# A nanobody against Immunity protein 10

A tyrosine surrounded by acidic residues stands out on a loop of Immunity protein 10, from a polymorphic toxin system of Pseudomonadota. That loop and the neighbouring strands form the site for our nanobody. Structures and binding outcomes here are computational predictions, untested by experiment.

Target sequence: MMTYDLYGVECLNLVSAKAQIEALAGILFEERDSTYHGGVYYLYGDNSSEHFVLKNNIDPYDGEPVEQEFSDYPVLLYVNATGRSLELMEILKRKAGFSLLRHEVF

Starting nanobody: QVQLVESGGGSVQPGGSLRLSCVVSGYTFSVDRFGWFRQVPGKGLEWVSGIYRYTGNTYYADSVKGRFTISQDNAKNTVYLQMNSLKPEDTAMYYCAARAFDPGEGLYIWYWGKGTQVTVSS

Here is the predicted structure of the unmutated complex.
Amino acid sequence: MMTYDLYGVECLNLVSAKAQIEALAGILFEERDSTYHGGVYYLYGDNSSEHFVLKNNIDPYDGEPVEQEFSDYPVLLYVNATGRSLELMEILKRKAGFSLLRHEVF
Amino acid sequence: QVQLVESGGGSVQPGGSLRLSCVVSGYTFSVDRFGWFRQVPGKGLEWVSGIYRYTGNTYYADSVKGRFTISQDNAKNTVYLQMNSLKPEDTAMYYCAARAFDPGEGLYIWYWGKGTQVTVSS
């Protein structure tokens, strides 16, 4: 079973959040820029395995939140297809102050 | 994939009205909002209006508020843009778009129609 977690980040901009997640989770993001995906974002992994997506919560096409329910969070972290959801929750919630917004098991 | 086909464009005098339609097909289950965009040749793409599919909430660019109305008919898989009090500045190619979640990328992406021309002139 794989878990899909969404975190909201209130106190950091995108670049600062990137650096903190890299340090805490021991990963290295790759910067991407895609008009199709709304501009600059950060990717760790790929869609065949665990992958993290870190992006601003503003869709550059229509100016609306990427996640409309969670419009108060300027930065979003998607932790997709992970087998280590509990470990990451401890790290991200406790040490980085990230808010868990959605938790789905598939 | 999501496919979108616009219709209803044409020429109209200032102060006139037009109704654009957009028939949406394909894999639409993950579509969460629709939008209308427009582009004048030589200029960038401009967002015009959007509608959230499930709540029905609408939102508009300031330049069209009070004049344009977006709506949807989910039974017909169709999105509409009613354009009233048209101005020469509204002349553009109008595009319908749908935003859908892509589970492979873990992100929302936009799918675009090919556009329908609206011309407002005397």

Numbering is sequential along each chain and follows no antibody scheme. At the outset, nanobody Phe37, Leu45, Trp110 and Trp112 gather around that tyrosine, target Tyr61, while nanobody Arg33 and Arg99 pair with nearby aspartates. All substitutions are in the nanobody, and each mutant is compared with the parent, the best design so far.

## The acidic loop and the strands beside it

What happens when R33Y in CDR1 joins Y108V in CDR3?

Result: Predicted affinity decreases sharply. In the parent, Arg33 forms salt bridges with target Asp59 and Asp62 and hydrogen-bonds to the target's Pro65 backbone, while Tyr108 only grazes target Val66 and Glu67. The mutant cannot be placed reliably. Lost charge pairing is a plausible cause, though the substitutions are not separated.

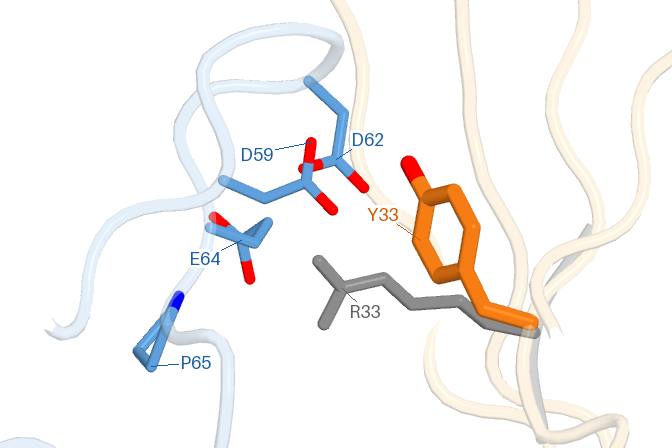
R33Y overlaid on the parent's pose near target Asp59, Asp62, Glu64 and Pro65, with the old side chain gray, the new one orange and target residues blue. The close-ups each come from a single predicted structure, whose polar contacts are dashed; the text counts only contacts that most of the models share.

How does CDR3 take F101W together with L107M?

Result: The pair is predicted to be beneficial and is carried forward. Phe101 had no stable contact, but the larger Trp101 reaches target Tyr78. Flexible Met107 keeps leucine's contact with target Val53 and exchanges target His37 for Tyr41. The nanobody's Gly106 backbone also gains a hydrogen bond to target Asn80, and its Tyr108 settles against target Val66. Better hydrophobic coverage may explain the gain, which belongs to the pair.

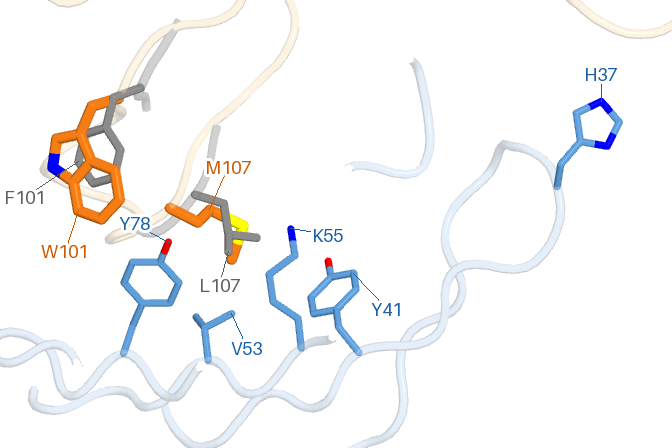
F101W and L107M with target His37, Tyr41, Val53, Lys55 and Tyr78.

What about Y52T in CDR2 with G104N in CDR3?

Result: Predicted affinity is lower. Tyr52 hydrogen-bonded to target Glu64 and lay against Gln68, which the short threonine scarcely reaches. Asn104 gains a backbone hydrogen bond to target Asn47, but nanobody Tyr59 lets go of target Asp62, and Arg33 loses its salt bridge to target Asp59. The losses along the acidic loop seem to outweigh the new bond.

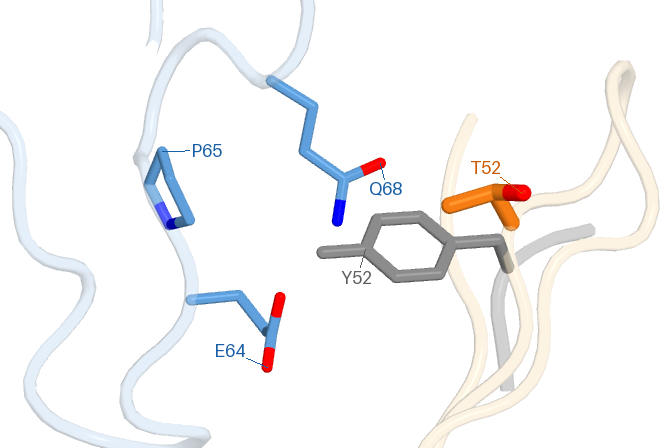
Y52T with target Glu64, Pro65 and Gln68.

Does Y108T in CDR3 make a difference?

Result: It is predicted to be deleterious. The tyrosine ring rested on target Val66, which threonine only brushes, probably because it is too small. Nanobody Arg99 now packs there, but Glu105 loses its backbone hydrogen bond to target His51.

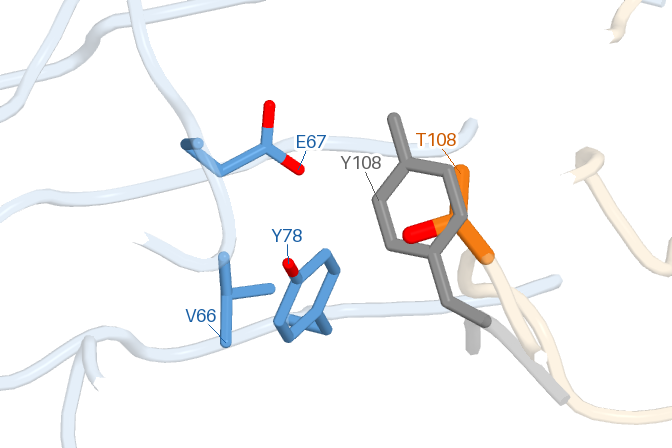
Y108T with target Val66, Glu67 and Tyr78.

What does P103V do in the middle of CDR3?

Result: Predicted affinity is essentially unchanged, and the parent stays. Valine, like proline, makes only glancing contact with target Tyr4, so proline's rigidity appears dispensable. Nanobody Trp112 gains packing on target Tyr36 without evident benefit.

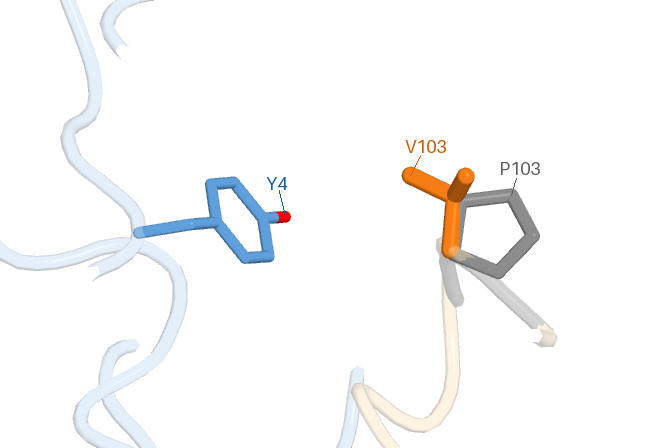
P103V beside target Tyr4.

And R33H, back in CDR1?

Result: Predicted affinity is far lower. With this substitution alone, the model finds no trustworthy pose. Histidine is shorter than arginine and mostly uncharged at neutral pH, so it probably cannot replace the links to target Asp59, Asp62 and Pro65.

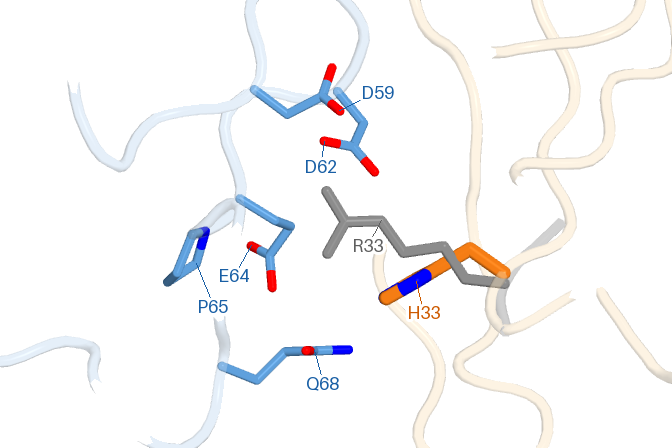
R33H overlaid on the parent's pose near target Asp59, Asp62, Glu64, Pro65 and Gln68.

## The middle of CDR3 and its surroundings

How does P103F fare?

Result: Predicted affinity increases, and this mutant becomes the parent. Phenylalanine offers more hydrophobic surface than proline or valine, yet it too only skims target Tyr4. The contacts do not explain the gain.

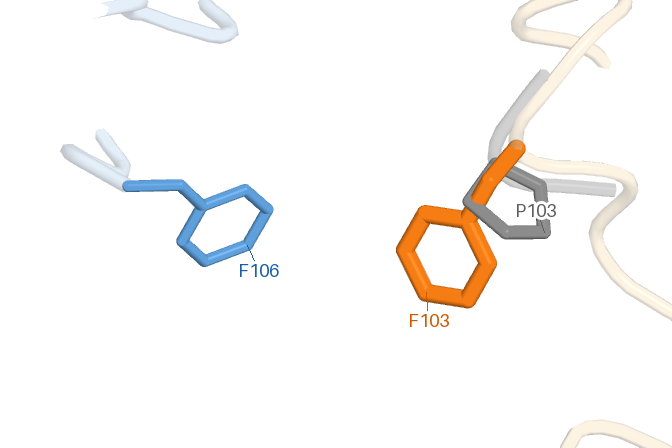
P103F with target Phe106.

What follows from G106P, further along the loop?

Result: This substitution is predicted to be strongly deleterious. Proline packs against target Tyr4 and Asn80, but glycine's backbone hydrogen bond to Asn80 disappears, as does the one from nanobody Gly104 to target His51. Proline restricts the backbone and has no amide hydrogen, so it may disrupt the shape these bonds need.

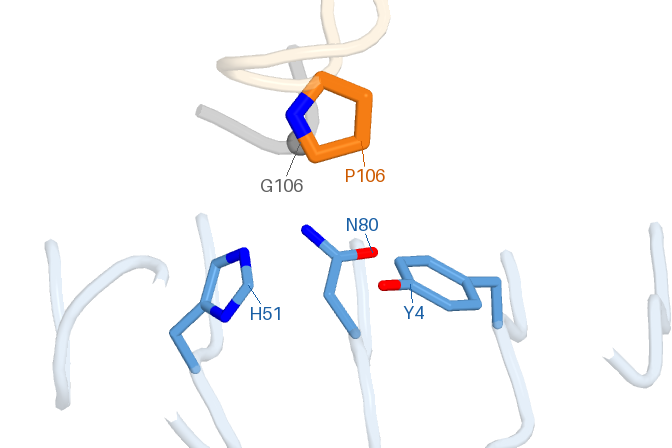
G106P with target Tyr4, His51 and Asn80.

Suppose G106P is combined with R33T?

Result: Predicted affinity falls steeply, and no dependable pose emerges. Threonine lacks the charge and reach that Arg33 brings to the target's aspartates. However, G106P is already very damaging alone, so threonine's share is unknown.

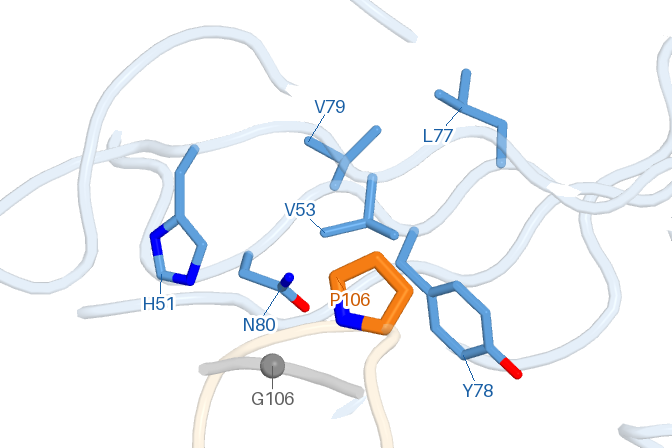
G106P overlaid on the parent's pose near target His51, Val53, Leu77, Tyr78, Val79 and Asn80.

What if neighbouring CDR3 positions receive M107N and Y108P?

Result: Predicted affinity is much lower. Polar Asn107 leaves methionine's patch, target Tyr41 and Val53, for His37, while Pro108 still meets target Val66. Nanobody Trp101 loses target Tyr78, the Gly104 backbone loses target His51, and the Gly106 backbone switches from target Asn80 to Lys55. The pair seems to shift the loop across the strands.

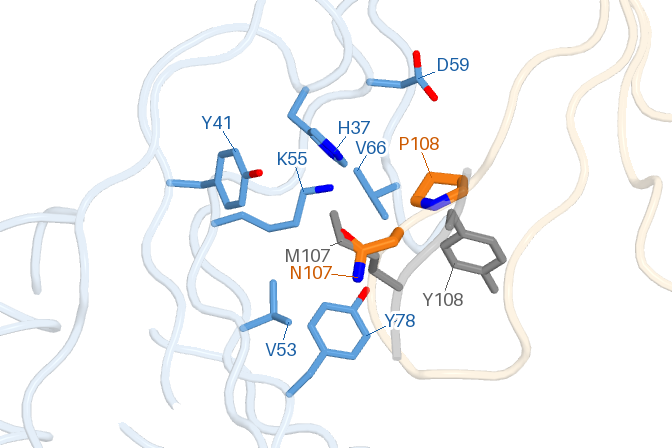
M107N and Y108P with target His37, Tyr41, Val53, Lys55, Asp59, Val66 and Tyr78.

## Around target Val66 and His51

How does R33H behave alongside Y108F?

Result: The combination is predicted to be highly deleterious. No reliable pose remains in which to judge Phe108 against target Val66. This matches R33H alone, so losing the arginine's salt bridges is probably explanation enough.

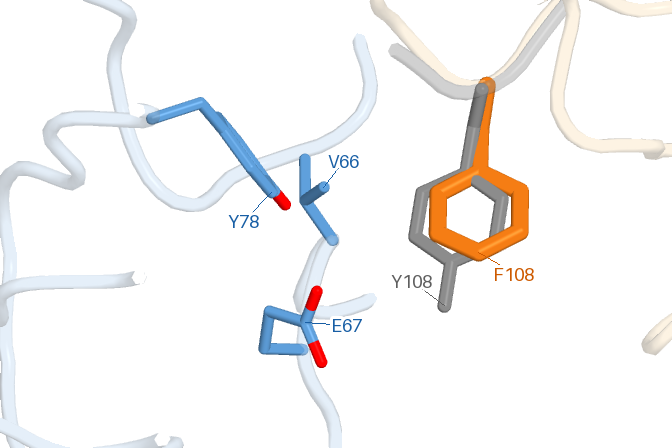
Y108F overlaid on the parent's pose near target Val66, Glu67 and Tyr78.

And Y108F by itself?

Result: It is predicted to be neutral and is not kept. Phenylalanine covers target Val66 as tyrosine did, suggesting that the ring matters more than the hydroxyl. Nanobody Met107 and Ile109 gain contact with target His37, while Arg99 loses its salt bridge to target Asp59.

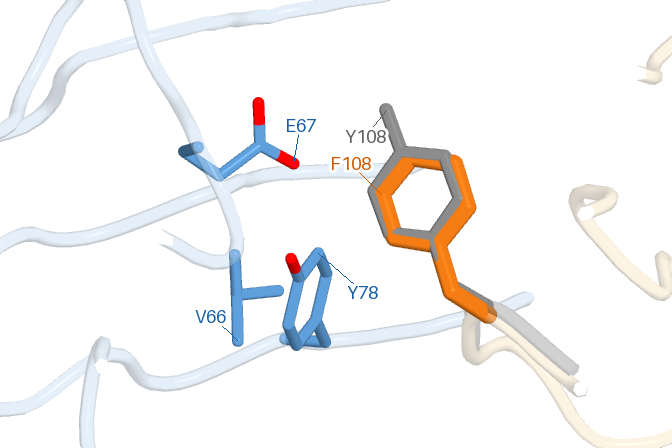
Y108F with target Val66, Glu67 and Tyr78.

What comes of G104D with G106D in CDR3?

Result: Predicted affinity decreases. The glycines' backbone hydrogen bonds to target His51 and Asn80 are gone. Asp104 finds no lasting partner, Asp106 only brushes target Tyr4 and His51, and nanobody Met107 slips off target Tyr41. Either lost backbone freedom or added negative charge near an acidic target could be responsible.

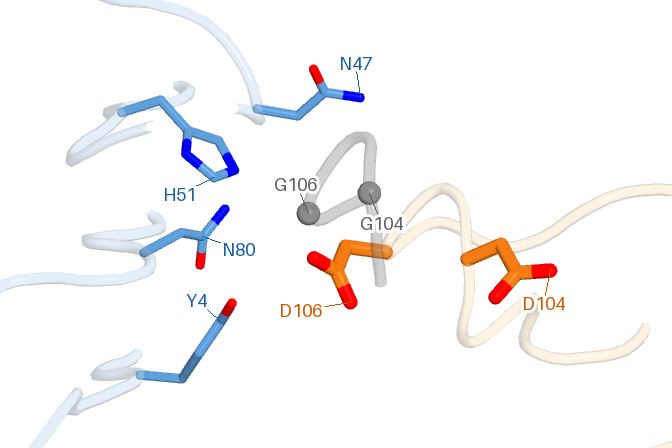
G104D and G106D with target Tyr4, Asn47, His51 and Asn80.

What about R99H and I109V, toward opposite ends of CDR3?

Result: Predicted affinity is higher, and both join the parent. Arg99 had a salt bridge to target Asp59 and a hydrogen bond to the Val66 backbone, whereas His99 packs against Val66. Val109 rests on target His37, where isoleucine had no firm contact. Nanobody Tyr108 adds target Glu67, and Trp112 moves from target Tyr61 to Tyr36. Arg33 also loses target Asp59, so the pair's closer packing appears to outweigh those salt bridges.

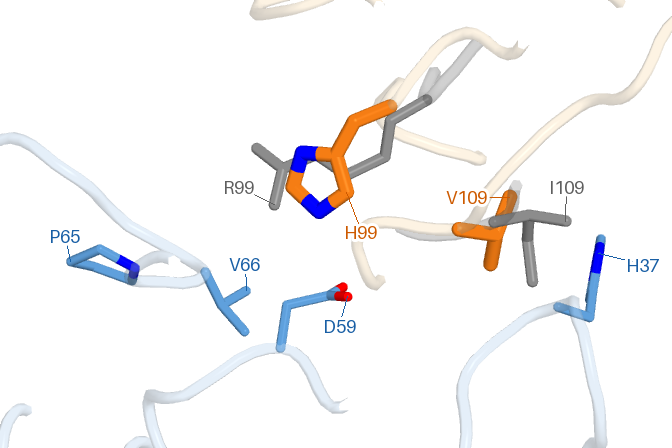
R99H and I109V with target His37, Asp59, Pro65 and Val66.

How does G106L compare with this parent?

Result: The substitution is predicted to be deleterious. Leucine lies against target Asn47 and His51, but glycine's backbone bond to target Asn80 is lost, along with that from nanobody Glu105 to target His51. Packing also shifts around target Tyr36 and Tyr61. As with proline and aspartate, a side chain here seems to displace the backbone.

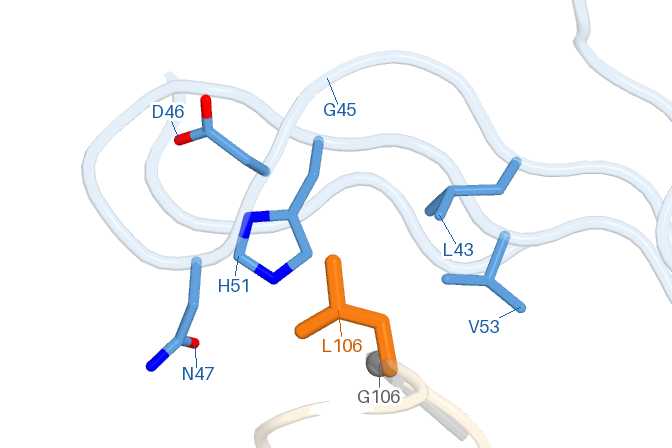
G106L, with the parent overlaid on the mutant's pose, near target Leu43, Gly45, Asp46, Asn47, His51 and Val53.

What is the effect of D32Q in CDR1 with Y108T?

Result: Predicted affinity drops markedly. Gln32, like the aspartate, stays at the fringe of target Val66, while Thr108 gives up the ring's packing on target Val66 and Glu67. Nanobody Arg33 regains target Asp59 but loses the Pro65 backbone. Y108T was unfavourable in an earlier parent and probably contributes, while D32Q is never tried alone.

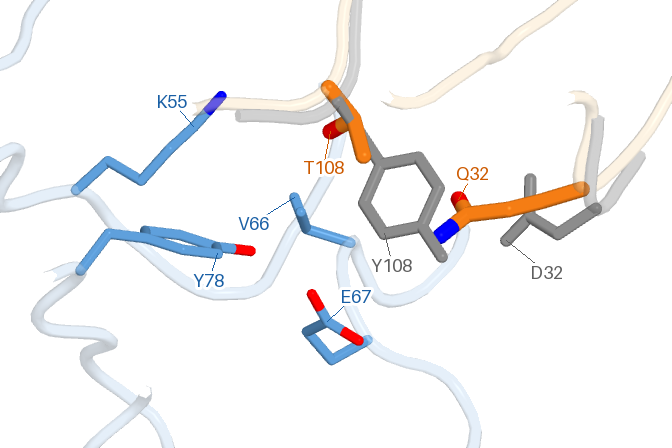
D32Q and Y108T with target Lys55, Val66, Glu67 and Tyr78.

## The whole interface

The best design carries R99H, F101W, P103F, L107M and I109V. Its interface is modelled with confidence, and its predicted affinity is far higher than at the start.

Final nanobody: QVQLVESGGGSVQPGGSLRLSCVVSGYTFSVDRFGWFRQVPGKGLEWVSGIYRYTGNTYYADSVKGRFTISQDNAKNTVYLQMNSLKPEDTAMYYCAAHAWDFGEGMYVWYWGKGTQVTVSS

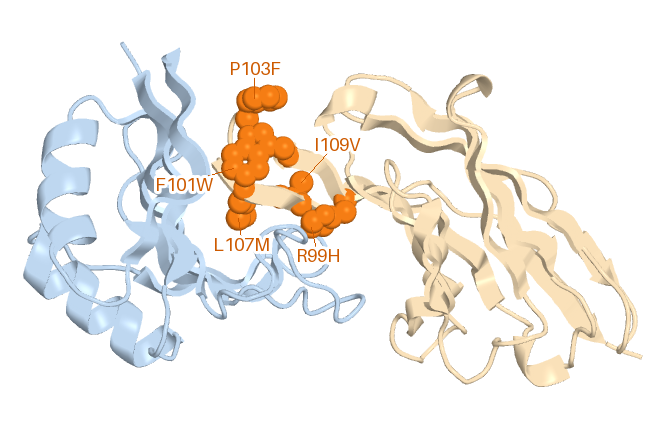
The final complex, with the target pale blue, the nanobody pale orange and side chains that differ from the start as orange spheres.

At the acidic loop, the predictions favor nanobody Arg33 pairing with target Asp62 and the Pro65 backbone, while salt bridges to target Asp59 appear expendable. Nanobody Tyr52 and Tyr59 supply hydrogen bonds to target Glu64 and Asp62 respectively. Phe37, Trp47 and Trp110 provide aromatic packing around target Tyr61 and Asp62, though none of these is varied.

In CDR3, the predictions favor a ring at 108 over target Val66, phenylalanine at 103, and glycine at 106, whose backbone bonds to target Asn80. Trp101 with Met107, covering target Tyr78, Tyr41 and Val53, is supported as a pair, as is His99 with Val109, against target Val66 and His37.

The changes they argue against are replacing Arg33, shrinking Tyr108, adding a side chain at 106, and trading the loop's backbone hydrogen bonds for extra packing.